Target, a Vibrio acetyltransferase: MEIAVNNPPNVANEIDIVTPRLIMRPITREEWPLFQQLHNDPNVISLCFDKPDDNQLRDKFAQKLVPWVVNQNLWLCLTIQERETGEWVGITGFLDGQGVAEVGYLLLTEQHGKGYGTESLRAVIEWAQQEYDIQQYRAIVTQGNVGSERVLEKCGFTLERIDPLAYEIGGKRYDDHIYTLPT

Starting design, a 66-residue minibinder: MTYEASGLTSDEYNEFLLKMFKAHLEYRAEKGSDINFVDFLREFADGFDIERYERIAYGPDNSFVR

Structure prediction before any mutation:
């Protein structure tokens, strides 16, 4: 007999996505320092969005802490950790809505150039396909973010559309490059 | 069964969302409802800034990759 007042049975299963070098798990309150470090580093965010103020960042983090359940228009935000050393690599995940997952990731600057973006994103997509039959994937990349475009291309994404001057960062407007993963 | 949500600080915002997530799952199970989380907030969270939630969750500022 289950006593369920404070233990609801339909919370998402524990998520561990494992690759040869990485483990990805849902973000918790304990990773606020990682989340903060990523969003305060201009080498990470300069072609993503303006640096949020402290209240904005706390609200963004709070939303990423909501446990993910498929088809609920929720973000799945996963930490990325190197398995052998225990070092943080970054965050990754997606917003799933109406059968389309919008993927995203932020990697710590010192972790760029090691193939971690490709390794993590590929594993997340394979996991989402296998576990939840999510078939459609999209990414939005700011004009000039060639590192992210390279990661997407290595994962099989193709450029579908450019939305001119769609987004502003640092007082300058940029095109959005819309990538999709062919079915 | 409404939940008061006016004037939440950032810390209260997180706790409120977790509370509402749990309530949402229970409501769906009890009522057999397909209501998604944001519509549940809109229906049951009095004074909650749903426009702010939607901007964070679905707006262009929220993408990791952008």
């Amino acid at each position: 007999m289950e006593i369920a007042v404070n233990n609801p049975p339909n919370v998402a299963n524990e998520i561990d996505i494992v690759t040869p070098r990485l483990i990805m798990r849902p973000i918790t309150r304990e990773e606020w320092p990682l989340f903060q470090q990523l969003h305060n580093d201009p080498n990470v965010i300069s072609l993503c969005f303006d640096k949020p103020d402290d209240n904005q960042l706390r609200d963004k983090f709070a939303q990423k802490l909501v446990p993910w359940v498929v088809n609920q228009n929720l973000w799945l935000c996963l930490t990325i950790q190197e398995r052998e050393t225990g070092e943080w690599v970054g965050i990754t995940g997606f917003l799933d809505g109406q059968g389309v997952a919008e993927v995203g990731y932020l990697l710590l600057t010192e972790q760029h150039g090691k193939g971690y973006g490709t390794e993590s994103l590929r594993a997340v997509i394979e996991w989402a396909q296998q576990e939840y039959d999510i078939q459609q994937y999209r990414a939005i990349v700011t004009q000039g973010n060639v590192g992210s475009e390279r990661v997407l291309e290595k994962c099989g994404f193709t450029l579908e559309r450019i939305d001119p001057l769609a987004y502003e960062i640092g007082g300058k407007r940029y095109d959005d490059h819309i990538y999709t993963l062919p079915t | 069964m409404t939940y008061e949500a006016s004037g939440l600080t950032s810390d209260e915002y997180n706790e409120f969302l977790l509370k509402m997530f749990k309530a949402h799952l229970e409501y769906r199970a009890e009522k057999g409802s397909d209501i998604n989380f944001v519509d549940f907030l809109r229906e049951f969270a009095d004074g909650f800034d749903i426009e702010r939630y939607e901007r964070i969750a679905y707006g262009p500022d929220n993408s990791f990759v952008r």

The site centred on a target helix carrying D59, A62 and Q63, the loop after it, and strand residues L74 and W75. Binder helix 1 lay along that helix and loop, helix 2 touched target L74, and helix 3 reached from target D59 to N73 and W75. The binder's C-terminal tail extended toward target Y105, I140 and Y167.

All structures and binding effects here were computed, and none was measured. Residues below are the binder's unless assigned to the target.

The first mutant was I56->S, in helix 3, where isoleucine had rested against target D59, K60 and Q63. In predicted binding, the change made the binder far superior to the start, and it became the working design. S56 touched only target D59, while H24 and R28 in helix 1 gained contact with target Q72, H24 through a hydrogen bond. Hydrogen bonds to target Q63 and Y167 were lost. A small polar residue may have let this version of the binder settle differently against the charged target helix.

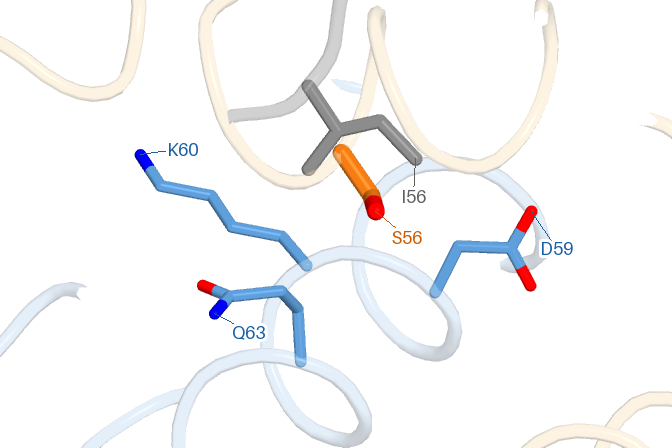
I56->S beside target D59, K60 and Q63, with the old side chain gray, the new one orange and target residues blue. The close-ups each come from a single predicted structure, whose polar contacts are dashed; the discussion ignores those that don't recur across predictions.

A29->K/N62->I changed a helix 1 alanine with no lasting target contact and a tail asparagine that hydrogen-bonded to target K64 and touched target W75. When the pair was introduced, the modelled complex was much weaker. I62 still touched both residues, but its side chain could not hydrogen-bond, and the H24 bond to target Q72 also disappeared. Leaving the target lysine without this polar partner was a plausible cost, though neither change was tried alone.

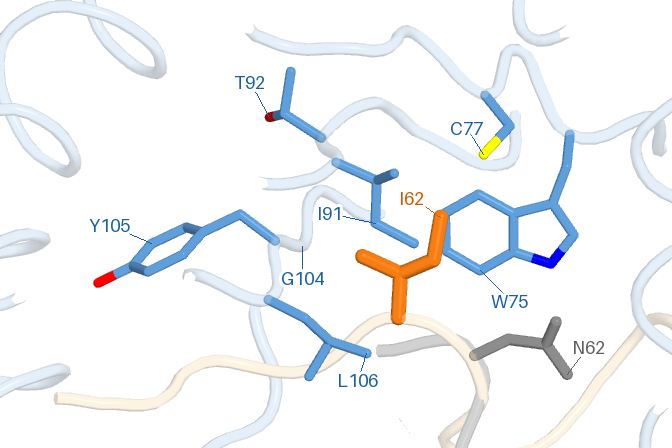
N62->I near target W75, C77 and Y105, with the old binder laid onto the new pose.

Y58->Q/R66->Y came next. Y58, in helix 3, had hydrogen-bonded to the backbone of target N73 and leaned on target L95. The terminal R66 had paired its backbone with target I140 and T142 and formed a salt bridge with target D176. This mutant's computed binding fell far short of the working design's. The binder shifted, and both new residues only grazed the target, suggesting that two anchors had been removed at once.

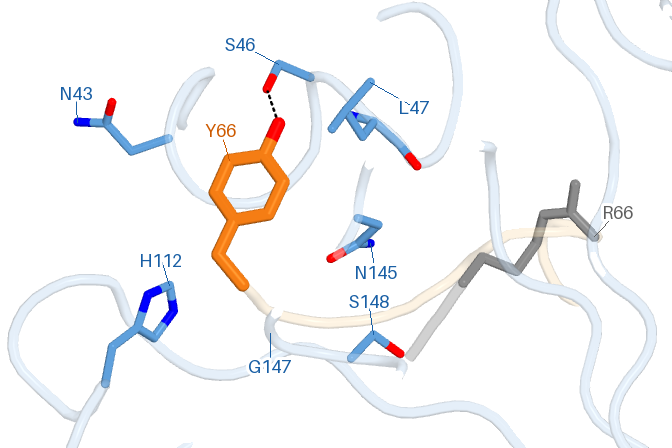
R66->Y near target L47, H112, N145 and S148, with the old binder laid onto the new pose.

R52->E/R66->G replaced two salt-bridging arginines, one in helix 3 facing target D59 and the terminal one facing target D176. The predicted effect was much weaker binding. The binder again moved, with E52 holding no stable contact and G66 making a backbone hydrogen bond to target H112. Repulsion between E52 and target D59 could have added to the loss of both bridges.

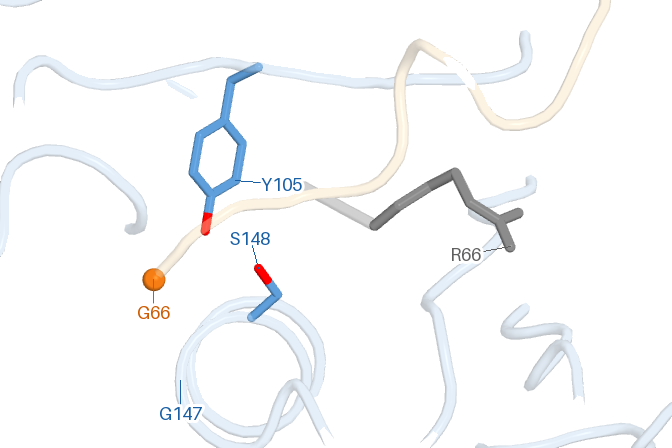
R66->G near target Y105, G147 and S148, with the old binder laid onto the new pose.

A57->S added a hydroxyl to a helix 3 residue that touched target Q63 and hydrogen-bonded through its backbone to target W75. This binder was expected to bind less avidly than the working design. Serine kept both contacts, but F37 lost its packing against target V66 and its backbone pairing with target Q72. The hydroxyl found no target partner, so it may have shed water without compensation.

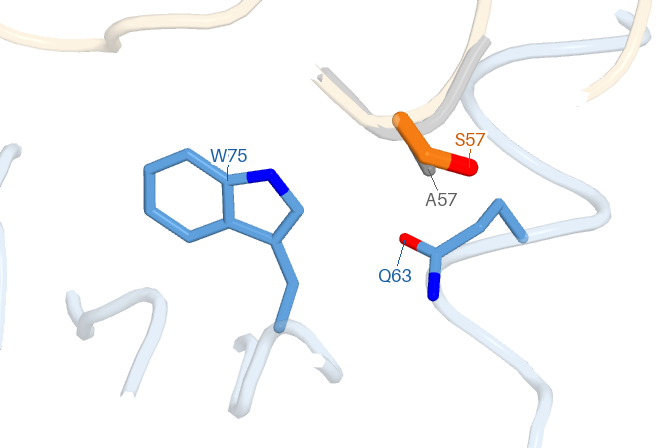
A57->S beside target Q63 and W75.

D61->P altered a tail residue that lay against target F49 and made a backbone hydrogen bond to target K60. With this change, predicted binding weakened sharply. Proline touched target C48 and Y167 instead, N62 lost its bond to target K64, and V65 left target Y105. Proline's restricted backbone probably rerouted the tail, and the missing negative charge may also have mattered.

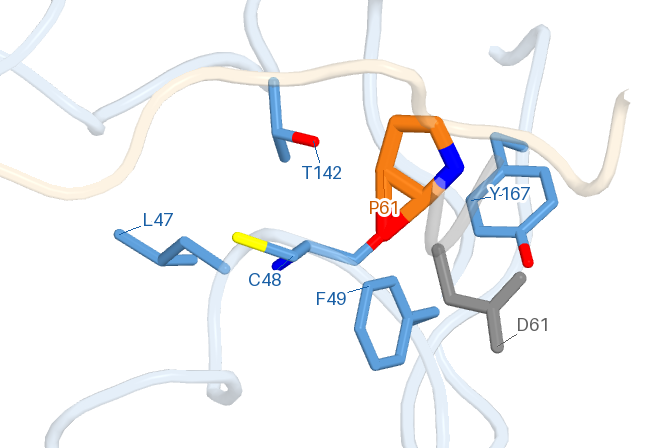
D61->P near target C48, F49 and Y167, with the old binder laid onto the new pose.

H24->E replaced the helix 1 histidine that touched and hydrogen-bonded to target Q72. In predicted binding to the target, it made the binder far inferior to the working design. No reliable placement emerged, so there were no new contacts to read. A negative charge might have been poorly tolerated here, but that remained a guess.

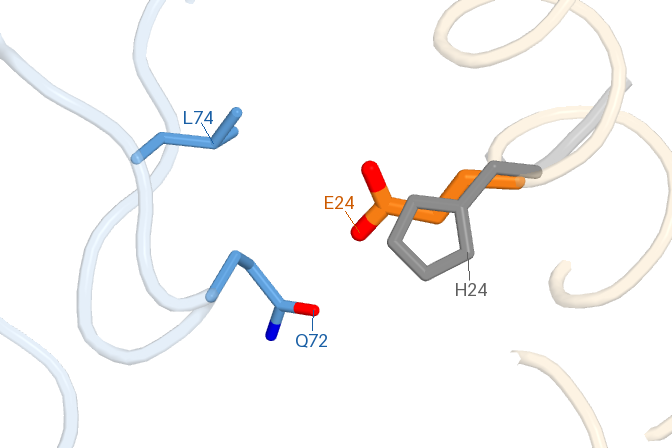
H24->E near target Q72 and L74, with the mutant laid onto the earlier design's pose.

N14->L/N36->L exchanged two asparagines, one in helix 1 against target A62 and one in the loop before helix 2 against target Q72. When these were introduced, the predicted complex was tighter, and both joined S56 in the working design. L14 reached target L65 as well as A62, while L36 stayed on target Q72. In the tail, D61 gained a salt bridge with target K60, S63 met target E102, and F64 left target I91 and G104. Extra nonpolar packing was a reasonable explanation, although the credit could not be divided between the leucines.

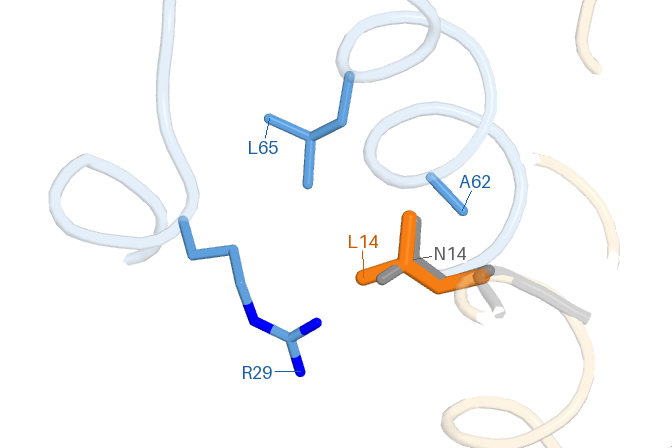
N14->L beside target R29, A62 and L65.

L17->E/S56->A changed a helix 1 leucine lying on target A62 and V66, and the serine that touched target D59 and made a backbone hydrogen bond to target K64. The mutant underperformed the new working design in computed binding. E17 kept only target V66, A56 kept only target D59, and the D61 salt bridge was lost. A carboxylate on a nonpolar patch seemed the likelier problem, but an effect of the alanine could not be excluded.

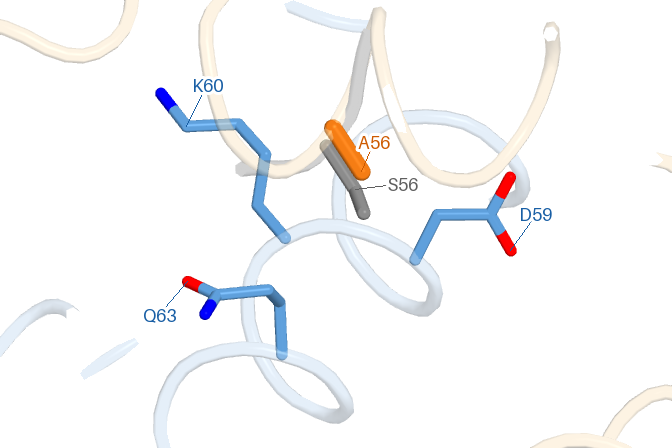
S56->A beside target D59, K60 and Q63.

A57->Q put a longer polar side chain where alanine had met target Q63 and W75. Its expected effect was to weaken binding. Glutamine added hydrogen bonds to target Q63 and the backbone of target N73, but the links from H24 to target Q72, F37 to target V66 and D61 to target K60 were lost. Making room for it may have cost more elsewhere than the new bonds returned.

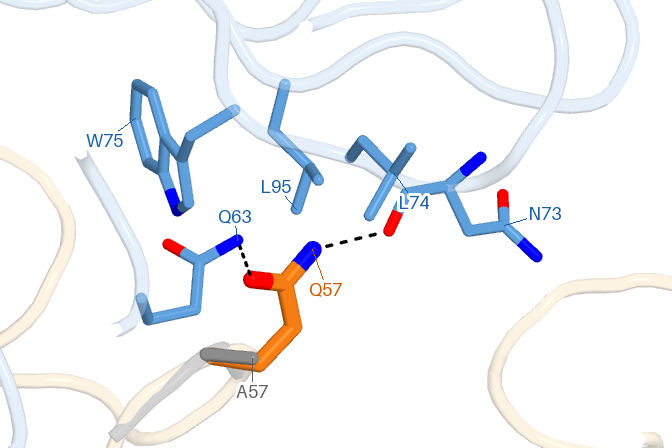
A57->Q among target Q63, N73, L74, W75 and L95.

S56->I/A57->Q combined that glutamine with the original isoleucine, replacing the small residues that faced target D59 and Q63. This binder was predicted to bind about as avidly as the working design. I56 again covered target D59, K60 and Q63, and Q57 bonded to target Q63 but not to N73. Y13 and L17 traded target A62 for Q63. The cost of glutamine thus appeared to depend on its neighbour, perhaps because the pair seated helix 1 differently.

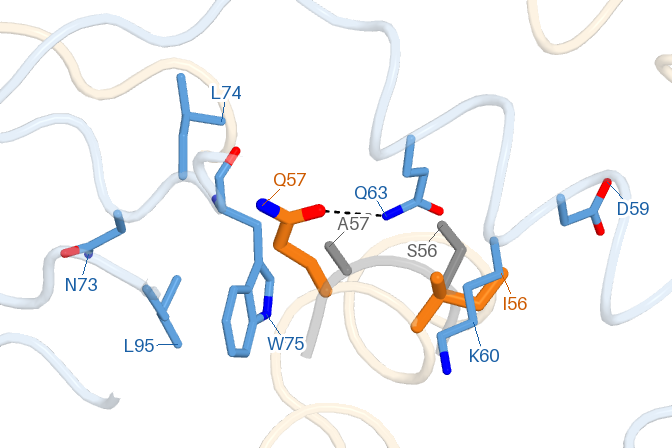
S56->I/A57->Q with target D59, K60, Q63, N73 and W75.

S10->Q/A57->H enlarged a helix 1 serine touching target R58 and the alanine beside target Q63. With these changes, modelled binding weakened. Q10 added a hydrogen bond to target D59, and H57 bonded to target Q63 and N73 while touching target L74, W75 and L95. However, D61 and N62 lost their side-chain links to target K60 and K64. As with A57->Q alone, richer local contacts seemed not to repay losses elsewhere, though Q10 may have shared responsibility.

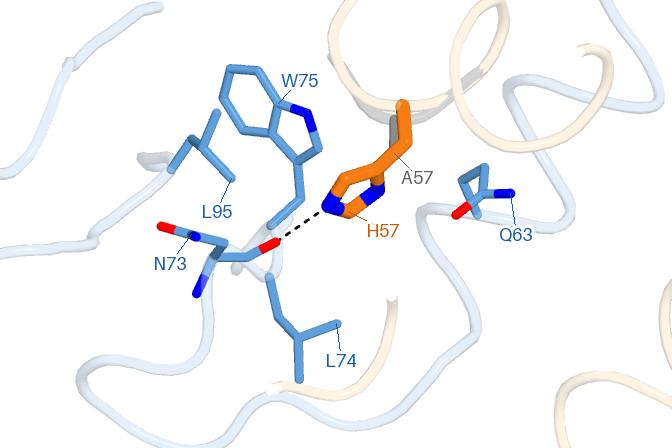
A57->H among target Q63, N73, L74, W75 and L95.

H24->T returned to the histidine bonded to target Q72. The change left predicted binding on par with the working design. Threonine made no persistent target contact, and R66 lost the hydrogen bonds it had by then formed with target H112. The histidine's bond therefore looked dispensable, implying that the earlier H24->E result owed more to the arrival of glutamate than to the loss of histidine.

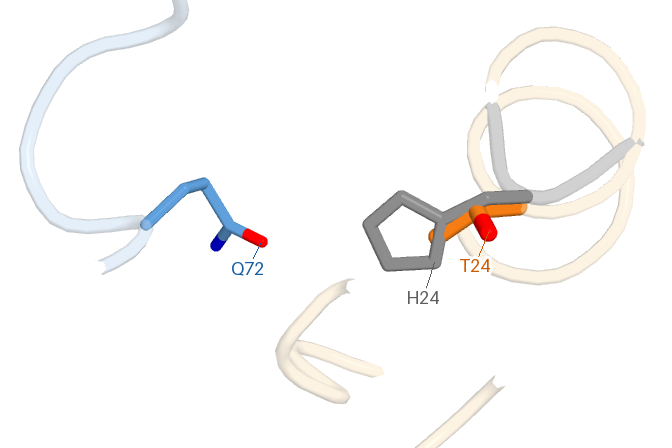
H24->T beside target Q72.

S56->I, now made alone, replaced the serine that contacted target D59 and K64. When it was introduced, the computed complex was about as tight as before, and S56 was retained. Isoleucine regained target K60 and Q63, and Y13 and L17 also engaged target Q63. Serine's large early advantage had not carried over to the design with L14 and L36. The contacts did not explain why, but the result argued against a simple clash by isoleucine.

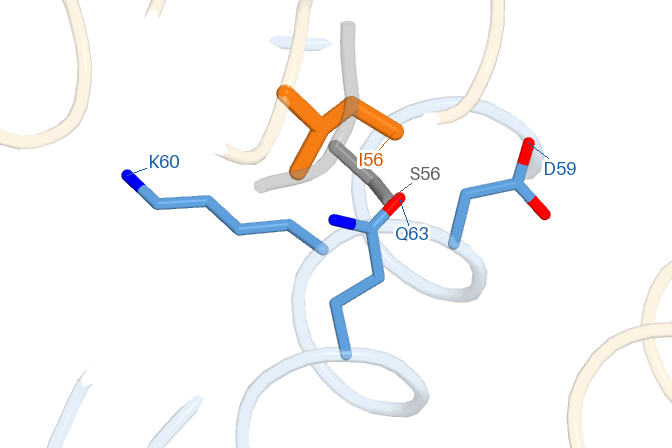
S56->I beside target D59, K60 and Q63.

L14->P replaced the helix 1 leucine resting on target A62 and L65. The mutant's predicted binding paralleled that of the working design, which kept its leucine. Proline held only target A62, S10 left target R58, and L18 picked up target P67. Although proline usually strains a helix, no net cost appeared, suggesting that the contact with target L65 was not essential.

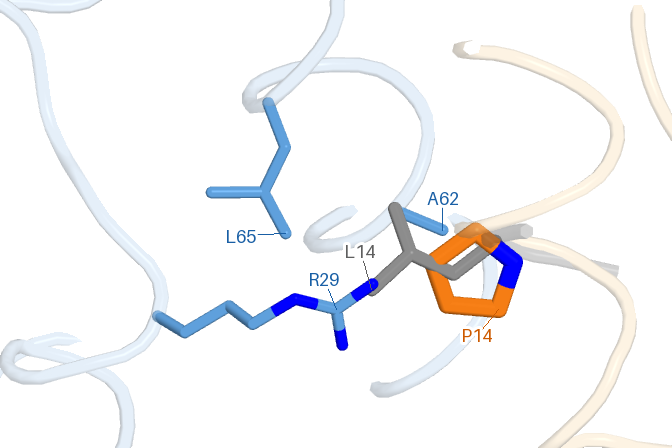
L14->P beside target R29, A62 and L65.

Y58->H/D61->A changed the tyrosine held against target N73 and L95 and the aspartate that touched target F49 and bridged to target K60. The predicted result was weaker binding. H58 still touched target N73, without the hydrogen bond or the reach to target L95, and A61 only brushed target K60. Either loss could have mattered, as both positions had also been changed in earlier mutants predicted to bind less well.

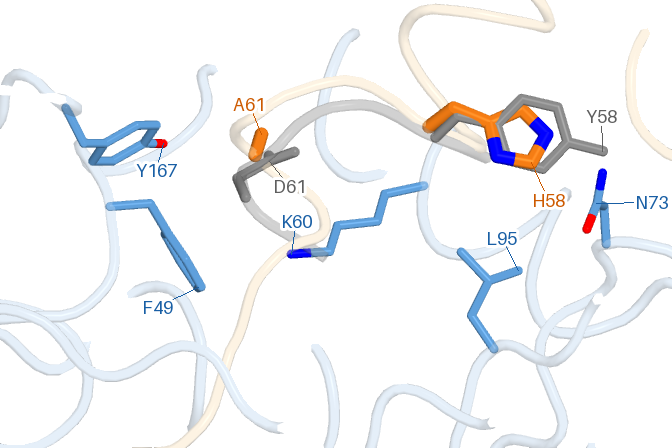
Y58->H/D61->A with target F49, K60, N73, L95 and Y167.

I35->L swapped isomers in the loop before helix 2, at a residue that only skimmed target Q72. This binder was expected to bind as avidly as the working design, and the change was not kept. Leucine made the same marginal contact and no others changed, as seemed natural for a conservative substitution at the rim of the interface.

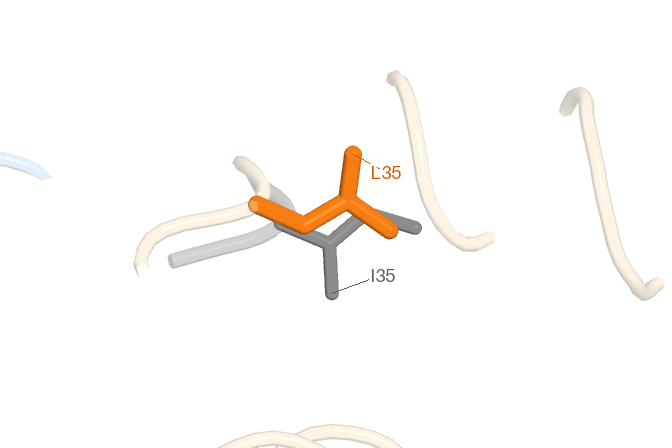
I35->L, with no target residue close enough to be drawn.

F37->N/S63->K replaced the helix 2 phenylalanine that lay on target V66 and L74, its backbone bonded to target Q72, and the tail serine hydrogen-bonded to target E102. With this pair, predicted binding weakened greatly, and the binder could not be placed with any certainty. Losing an aromatic ring from a hydrophobic patch was a plausible cause. Lysine might also have fitted poorly, despite a charge complementary to target E102.

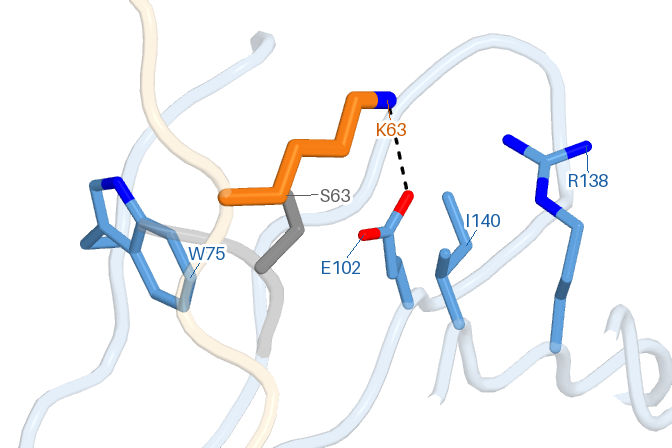
S63->K near target W75, E102, R138 and I140.

The best design overall carried N14->L/N36->L/I56->S. Its interface was modelled with confidence, and its predicted binding was far better than that of the start.

Final sequence: MTYEASGLTSDEYLEFLLKMFKAHLEYRAEKGSDILFVDFLREFADGFDIERYERSAYGPDNSFVR

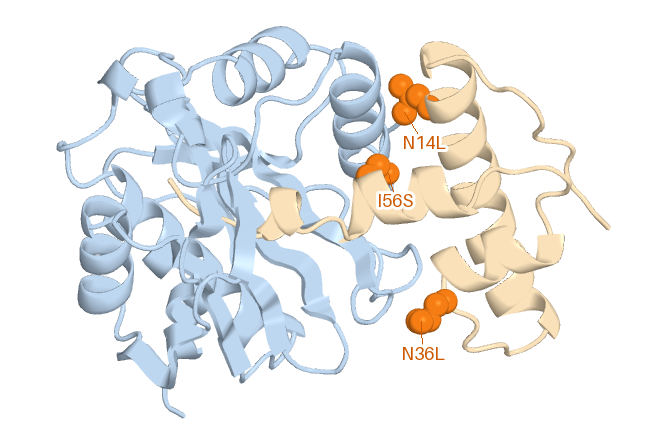
The whole final complex, with the target pale blue, the binder pale orange and the side chains that differ from the start as orange spheres.

Taken together, the predictions favored nonpolar side chains over the target patch formed by A62, V66, P67, V69 and L74, supplied here by L17, F21 and F37. Leucines at 14 and 36 were favored as a pair over asparagines. In helix 3, the preferred arrangement had a positive R52 opposite target D59, a small A57 beside target Q63, and Y58 both bonding to target N73 and reaching target L95. In the tail it had an acidic D61 and a polar N62 facing target K60 and K64, a small polar S63 at target E102, and arginine at 66, although the partners of R66 varied between models. Apart from positions 57 and 61, these preferences rested on paired changes or, for F21, on contacts alone.

Serine was a safe choice at 56, though isoleucine matched it once the leucines were present. Threonine at 24, proline at 14 and leucine at 35 were tolerated. The predictions disfavored glutamate at 24, proline at 61 and, in paired changes, acidic residues at 17 or 52. They also generally disfavored anything larger than alanine at 57, even when it added hydrogen bonds, with only glutamine alongside I56 breaking even.